Designing a minibinder for a Gp49-like protein

The target is a Gp49-like PF05973 family protein from Bacteroidales, or possibly one domain of it.

Target sequence: MDEQIREIFYSEDYESFYSMLNVRQQEKYDYVEHIIKTQRIVNSKFIKKIEGSEFYEARISVGSDEYRTIVFAINASNFVDCSQVLFLNSFLKKDKKQYKKEVRKAEKLIEKYLED

Starting binder sequence: DEEEDEEDAQLSDEEFGRRMRERASRPGGIGSAEARARLMRLAARPAFYNYDTDEEAIARRALLRQ

In silico complex, binder last:
């Protein structure tokens, strides 16, 4: 049984998207979350830095569909050292323009939290 | 606004990244130690969802599926 080394915190946007997924999609999401919680070094198949940003992308494959979750490392500037991560928005990847809009949305979500 | 977001989305990957770095490096931006400290304090409160136990995680997600 793998010991958890990271806590995952979820935005309302994430939980809303997750709740609309079917059971098989949710199982794939849960698997990737488990990998993030338990592996010090997470394979780039599951998590990658979004270059030029403070964010990471969690990568979830369901059949031929590729889902992404924008992730912020709360208590460290790099993922390996981080023990608290925030899952922001999640979406089905379509194209680069949509992707950039989703990354910008994640920025706005964090900015909103910081204003509170 | 949406118009600004549409313009940003049409930028090259490199220029999009530069704008993000610029916004993140501003005072109070998301790349700052102060922003991270504030987010850590928010995470210690029930402002975010957290599924630390199997029973709580299952129950919370079952409710969200309704």
């Amino acid at each position: 049984m793998d010991e958890q080394i990271r806590e995952i915190f979820y935005s309302e946007d994430y939980e809303s998207f997750y709740s609309m997924l079917n059971v098989r999609q949710q199982e794939k999401y849960d698997y990737v979350e488990h990998i993030i919680k338990t592996q010090r070094i997470v394979n780039s198949k599951f998590i990658k830095k979004i270059e030029g940003s403070e964010f990471y992308e969690a990568r979830i494959s369901v059949g031929s569909d590729e889902y992404r979750t924008i992730v912020f490392a709360i208590n460290a500037s790099n993922f390996v050292d981080c023990s608290q991560v925030l899952f922001l928005n999640s979406f089905l990847k379509k194209d680069k323009k949509q992707y950039k809009k989703e990354v910008r949305k994640a920025e706005k979500l964090i900015e909103k939290y910081l204003e509170d | 606004d949406e118009e600004e977001d549409e313009e940003d989305a049409q930028l090259s990957d490199e220029e999009f990244g530069r704008r993000m770095r610029e916004r993140a490096s501003r005072p109070g931006g998301i790349g700052s130690a102060e922003a991270r400290a504030r987010l850590m304090r928010l995470a210690a409160r029930p402002a975010f969802y957290n599924y630390d136990t199997d029973e709580e995680a299952i129950a919370r997600r079952a409710l969200l599926r309704q």

Every structure and effect on binding described here is predicted by computer rather than measured.

1. Is predicted binding better after swapping the binder's Asp54 to Phe and Ala59 to Arg, or not? Better, yes, and both swaps are kept. Neither original residue, in the fourth helix, has a steady contact with the target. Phe54 now grazes the target's Tyr10, Arg59 finds no lasting partner, and the binder's Tyr51 loses its hydrogen bond to the target's Glu15. These contacts do little to explain the gain.

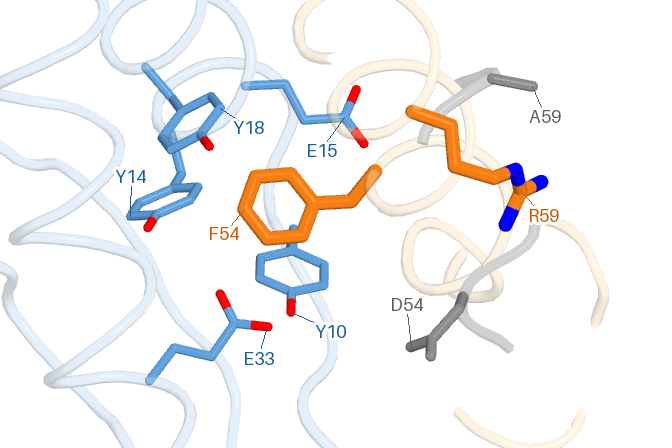
Asp54 to Phe and Ala59 to Arg near the target's Tyr10, Tyr14 and Glu15, with old side chains gray, new ones orange and target residues blue. These views use one predicted model apiece and draw its polar contacts as dashes; the description keeps to bonds found in a majority of the models.

2. Does the variant with Ala9 to Gly and Leu42 to Val represent a predicted improvement over the best design so far? No, a regression. In the first helix, Ala9 rests against the target's Lys97 and Lys101, which glycine only brushes. Val42, in the third helix, keeps leucine's contact with the target's Tyr113. Glycine removes a methyl group and tends to loosen helices, a plausible cost, though either swap could be responsible.

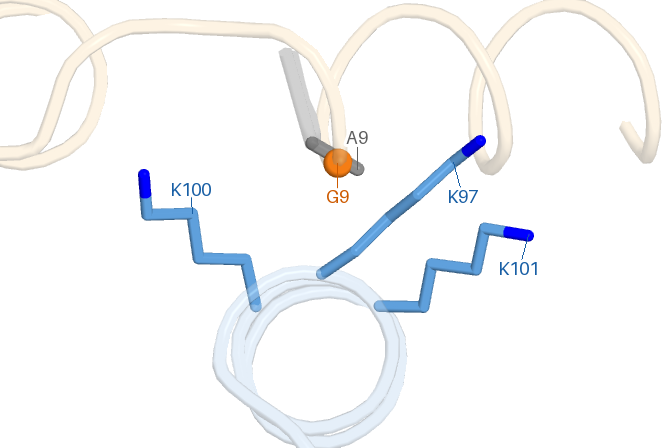
Ala9 to Gly beside the target's Lys97, Lys100 and Lys101.

3. Does predicted binding rise after Asp13 to Gly and Phe16 to Leu? No, it falls sharply, and the binder can no longer be placed reliably. In the second helix, Asp13 forms salt bridges with the target's Lys96 and Lys100, while Phe16 lies against Lys100 and Val103. Removing the charge and the ring together probably weakens this whole patch.

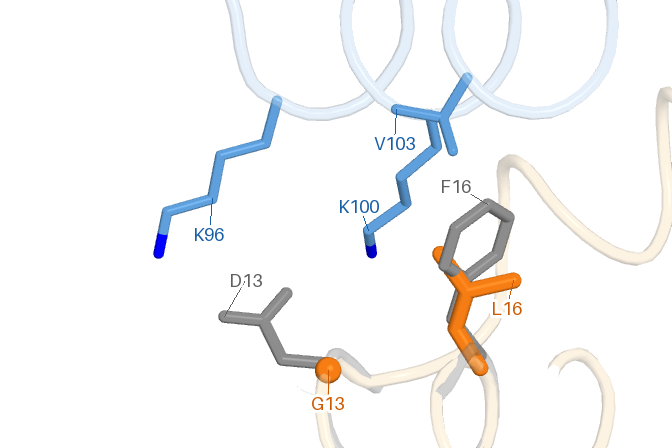
Phe16 to Leu and Asp13 to Gly by the target's Lys96, Lys100 and Val103.

4. Is binding expected to be better after Gly31 to Asn, Thr53 to Tyr and Phe54 to Ile? It is worse, and the binder's position becomes uncertain. The original residues only skim the target, at Glu54, Glu15 and Tyr10 respectively. Such light contacts do not explain the loss, though larger side chains at loop positions 31 and 53 might disturb the backbone.

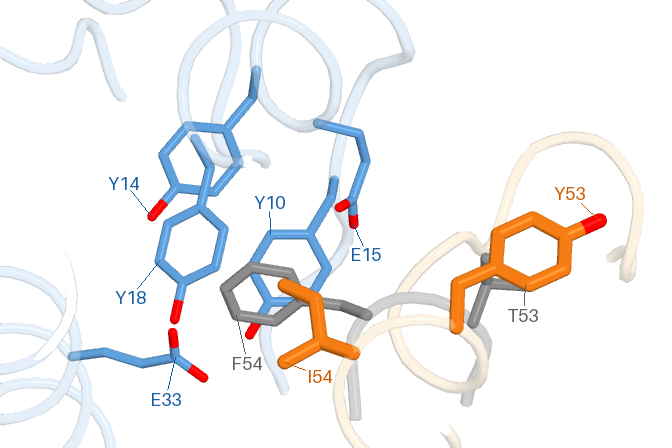
Phe54 to Ile and Thr53 to Tyr near the target's Tyr10, Tyr14 and Glu15.

5. Does the variant with Glu6 to Met and Leu39 to Phe improve modelled binding? No, it is a step back, with no dependable arrangement for the complex. Glu6 pairs with the target's Lys97 and Lys101, salt bridges that neutral methionine cannot make. Leu39, in the third helix, nestles against the target's Phe72, Ile110 and Leu114, where a rigid ring may fit poorly. Either change could account for the loss.

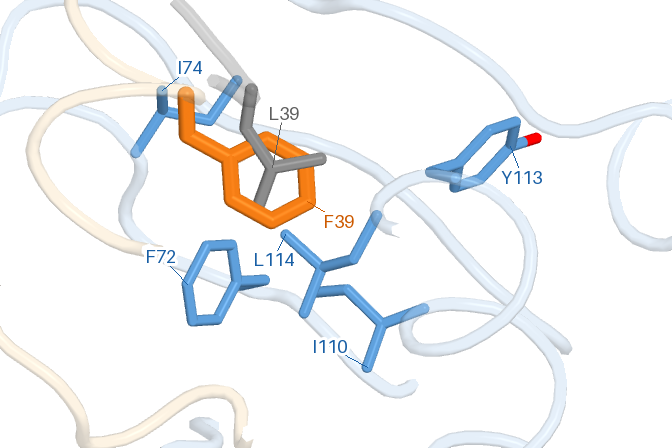
Leu39 to Phe among the target's Phe72, Ile74, Ile110 and Leu114.

6. Does predicted binding rise after Leu39 to Lys alone? No, it falls steeply, and how the binder would sit is unclear. This single swap puts a charge where leucine meets the target's hydrophobic Phe72, Ile110 and Leu114. Burying a charge is costly, and together with the phenylalanine variant, this suggests the site favors a nonpolar side chain of about leucine's shape.

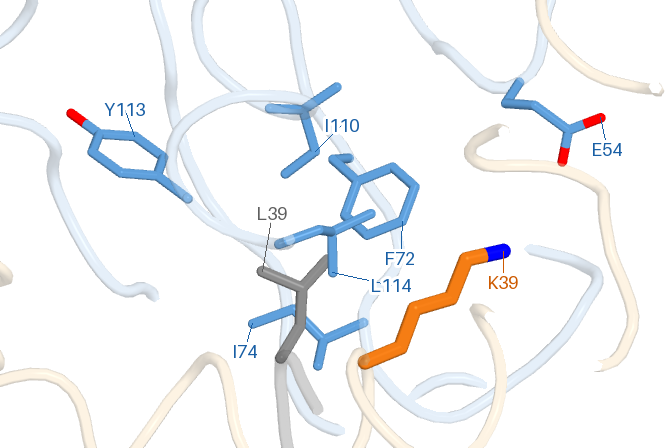
Leu39 to Lys among the target's Phe72, Ile74, Ile110 and Leu114.

7. Is computed binding better after Ser12 to Arg and Phe16 to Tyr, or not? It is far worse, and no trustworthy placement emerges. Ser12, in a loop, just reaches the target's Lys100, which could repel an arginine. Tyrosine keeps the ring of Phe16 but adds a polar hydroxyl near the target's Val103. The two effects cannot be separated here.

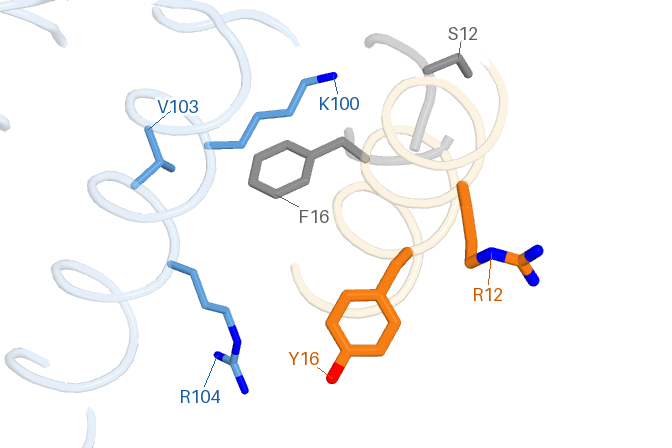
Phe16 to Tyr and Ser12 to Arg near the target's Lys100, Val103 and Arg104.

8. Does the variant with Ala9 to Ser and Tyr49 to Asp represent a predicted improvement? No; binding is about the same, and the swaps are not kept. Serine preserves alanine's contacts with the target's Lys97 and Lys101, so a small side chain may be all that position 9 needs. Tyr49, in the third helix, only glances off the target's Phe9, leaving little to lose when aspartate makes no steady contact.

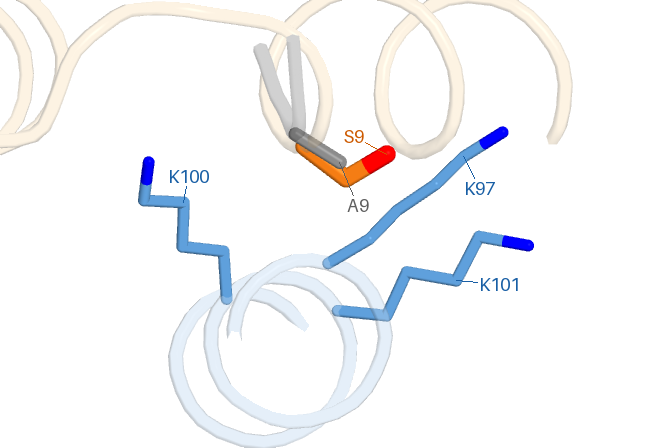
Ala9 to Ser beside the target's Lys97, Lys100 and Lys101.

9. Does modelled binding rise after Asp13 to Gly and Phe16 to Trp? No, it falls. Tryptophan retains phenylalanine's contacts with the target's Lys100 and Val103 and also reaches Ile50, but glycine gives up the salt bridges to Lys96 and Lys100. The drop is smaller than when Gly13 accompanies Leu16, which suggests that a large ring suits position 16 better than leucine does.

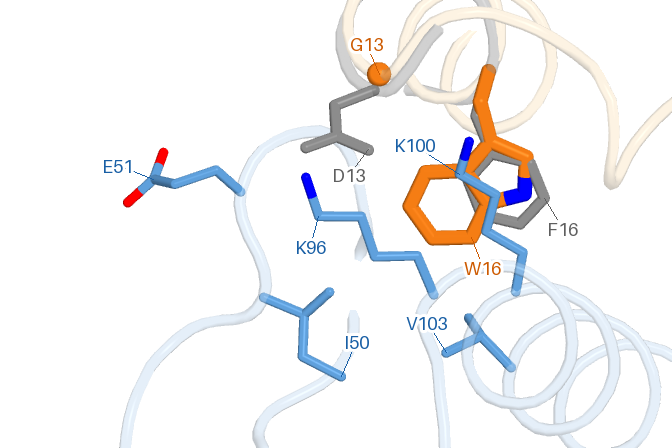
Phe16 to Trp and Asp13 to Gly by the target's Ile50, Lys96, Lys100 and Val103.

10. Is predicted binding better after Asp8 to Glu and Ala35 to Phe? Yes, and this becomes the best design so far. In the third helix, Ala35 touches only the target's Leu114, whereas phenylalanine spreads across Ile110, Glu111 and Leu114. In the first helix, the longer Glu8 turns a faint contact with the target's Arg104 into a salt bridge. Both fuller hydrophobic cover and charge pairing may contribute.

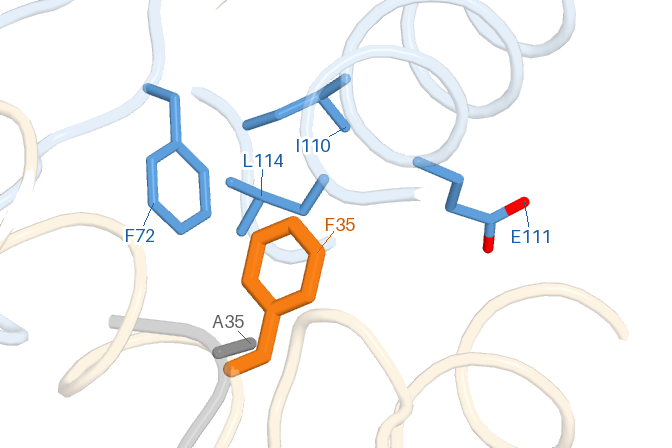
Ala35 to Phe by the target's Phe72, Ile110, Glu111 and Leu114.

11. Does the variant with Asp5 to Glu and Ile58 to Ala improve expected binding? No; it is neither better nor worse, and is set aside. Glu5 maintains aspartate's salt bridge to the target's Lys108. Ala58 loses isoleucine's contact with the target's Tyr113, but the binder's Phe48 now meets that ring, perhaps compensating.

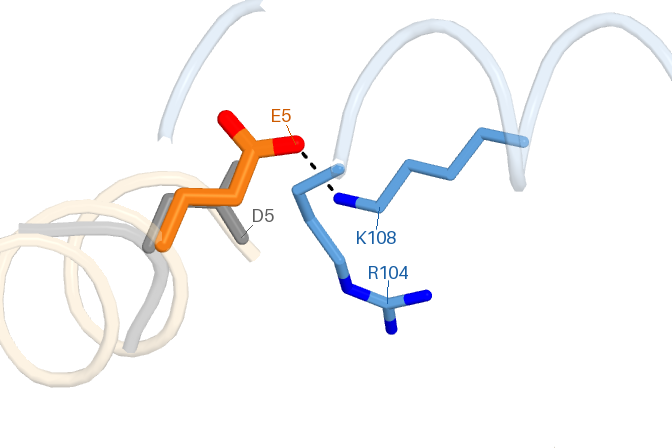
Asp5 to Glu near the target's Arg104 and Lys108.

12. Does predicted binding rise after Phe35 to Ala, Phe54 to Asp and Arg59 to Glu? No, it falls. Ala35 keeps the target's Leu114 but lets go of Ile110 and Glu111. Asp54 loses the contact that phenylalanine by now makes with the target's Phe9, and position 59 has no steady partner with either charge. The result is consistent with the rings being useful, without showing which matters more.

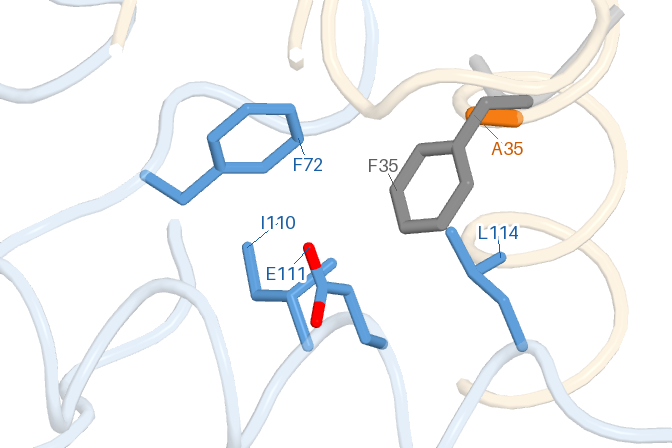
Phe35 to Ala by the target's Phe72, Ile110, Glu111 and Leu114.

13. Is modelled binding better after Arg65 to Asp, or not? Better, yes, and the swap is carried forward. Near the binder's end, Arg65 forms a salt bridge with the target's Glu115, while aspartate has no lasting contact. Elsewhere, the binder's Phe54 gains a backbone hydrogen bond with the target's Tyr10, and the binder's Glu55 hydrogen-bonds to the target's Tyr113. Releasing the tail may let the fourth helix settle more favorably.

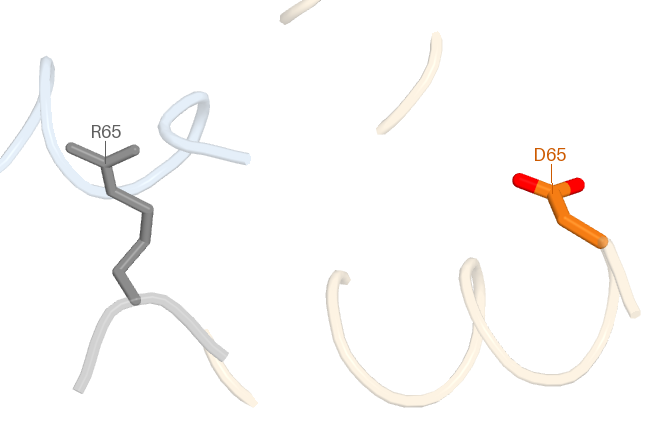
Arg65 to Asp, with no target residue close enough to be drawn.

14. Does the variant with Ser12 to Asp and Thr53 to Val represent a predicted improvement? No, a regression. Like serine, Asp12 only brushes the target's Lys100. Val53 trades threonine's contacts with the target's Ser11 and Glu12 for Glu15. The neighboring Phe54 loses its contact with the target's Phe9 and its backbone bond to Tyr10, which may explain the decline, though which swap causes this is unclear.

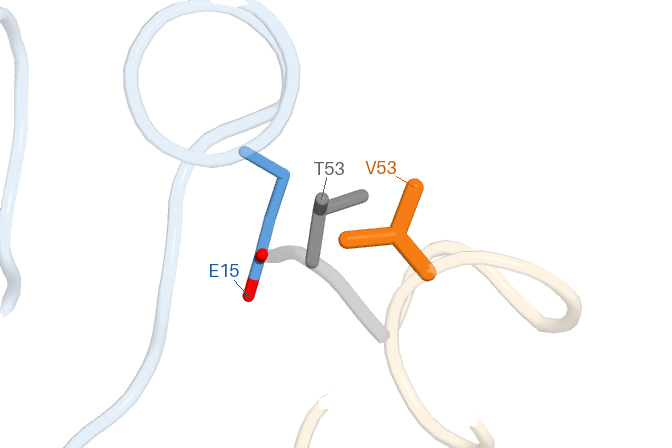
Thr53 to Val beside the target's Glu15.

15. Does computed binding rise after Glu6 to Asp, Ile30 to Tyr and Gly31 to Arg? No, it falls a long way. The shorter Asp6 keeps the salt bridge to the target's Lys101 but loses Lys97. In the loop, Tyr30 extends beyond the target's Glu54 and Phe55 to Phe72, Glu107, Ile110 and Glu111, and Arg31 pairs with Glu54. These added contacts do not explain the loss; the loop may be strained or crowded.

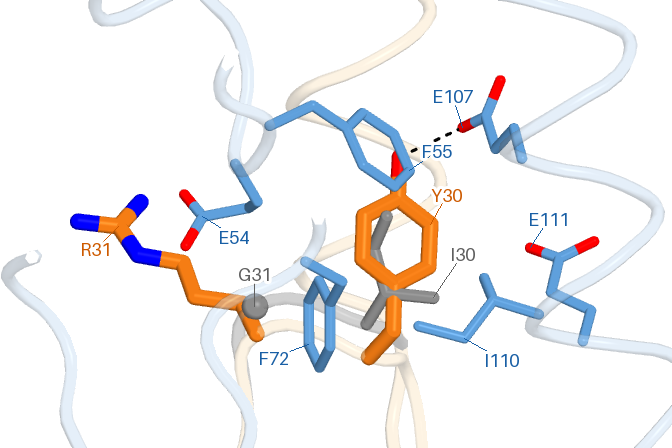
Ile30 to Tyr and Gly31 to Arg by the target's Glu54, Phe55, Glu107 and Ile110.

16. Is binding expected to be better after Gln10 to Leu and Arg23 to Leu? No, it is worse. Leu10 leans more firmly on the target's Lys97 than glutamine does. Leu23, in the second helix, still touches the target's Arg104 but cannot form arginine's salt bridge with Glu107. That pairing may be worth more than relief from the like charge of Arg104.

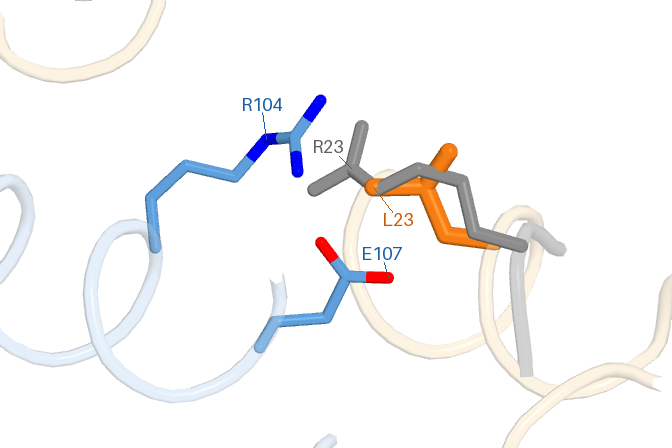
Arg23 to Leu near the target's Arg104 and Glu107.

17. Does the variant with Glu8 to Asp, Pro46 to Ala and Thr53 to Val improve predicted binding? Yes, and all three swaps are kept. Glu8 by now only grazes the target's Arg104, as does aspartate. Unlike proline, Ala46 contacts the target's Phe9, as its neighbor Ala47 now does, and the binder's Asp52 gains a backbone hydrogen bond with the target's Tyr10. Val53 lies against the target's Glu12 and Glu15. Since Val53 also appears in a losing variant, removing proline from the third helix is a plausible, unproven explanation.

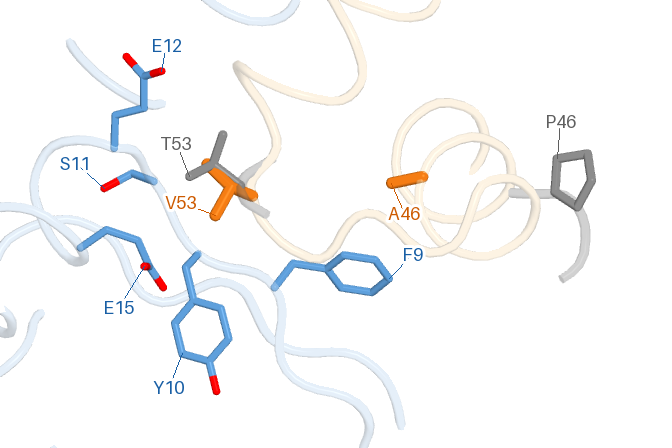
Thr53 to Val and Pro46 to Ala along the target's Phe9, Tyr10, Glu12 and Glu15.

18. Does predicted binding rise after Asp13 to Trp and Arg23 to Trp? No, it drops heavily, leaving the binder's placement in doubt. Bulky neutral rings replace the side chains that pair with the target's Lys96, Lys100 and Glu107. Lost salt bridges would fit the other variants at both positions, though neither position is changed alone.

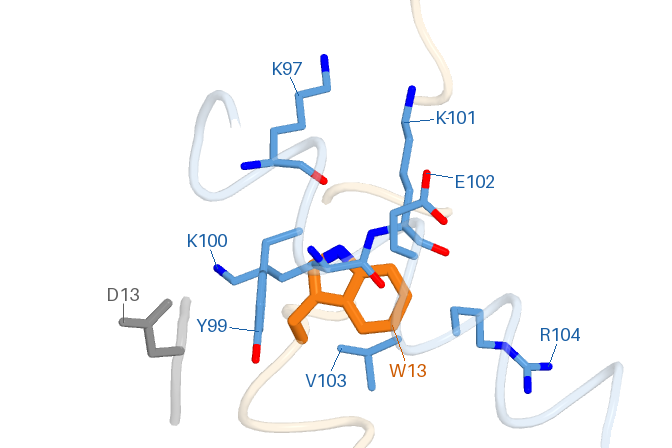
Asp13 to Trp near the target's Lys97, Lys100 and Lys101.

The best design overall is variant 17, with a confidently modelled interface and far better predicted binding than the start. It carries Ala35 to Phe, Pro46 to Ala, Thr53 to Val, Asp54 to Phe, Ala59 to Arg and Arg65 to Asp.

Final binder sequence: DEEEDEEDAQLSDEEFGRRMRERASRPGGIGSAEFRARLMRLAARAAFYNYDVFEEAIRRRALLDQ

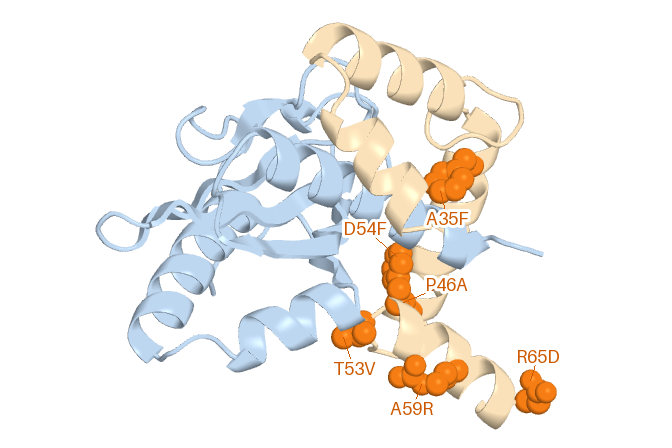
The final complex, with the target pale blue, the binder pale orange and side chains that differ from the start as orange spheres.

The predictions favor a binder that answers the target's charged helix with complementary side chains. Acids at binder positions 5, 6 and 13 meet the target's Lys108, Lys97, Lys101, Lys96 and Lys100, and the binder's Arg23 meets Glu107. Among these sit a small residue at position 9 and Phe16, which covers the target's Val103.

They also favor nonpolar cover for the target's Phe72, Ile74, Ile110 and Leu114, supplied by the binder's Leu39 and Phe35. Along the target's strand, the binder's Ala46 and Phe54 contact Phe9, while the backbones of positions 52 and 54 hydrogen-bond with Tyr10. The binder's Arg59 ends up paired with the target's Glu12, and position 65 does better as aspartate than as arginine.

The clearest thing to avoid is lysine at binder position 39. On the weaker evidence of combined swaps, the predictions also discourage removing the charge at 6, 13 or 23, replacing Phe16, putting glycine in the first two helices, and adding bulk at loop positions 30 and 31.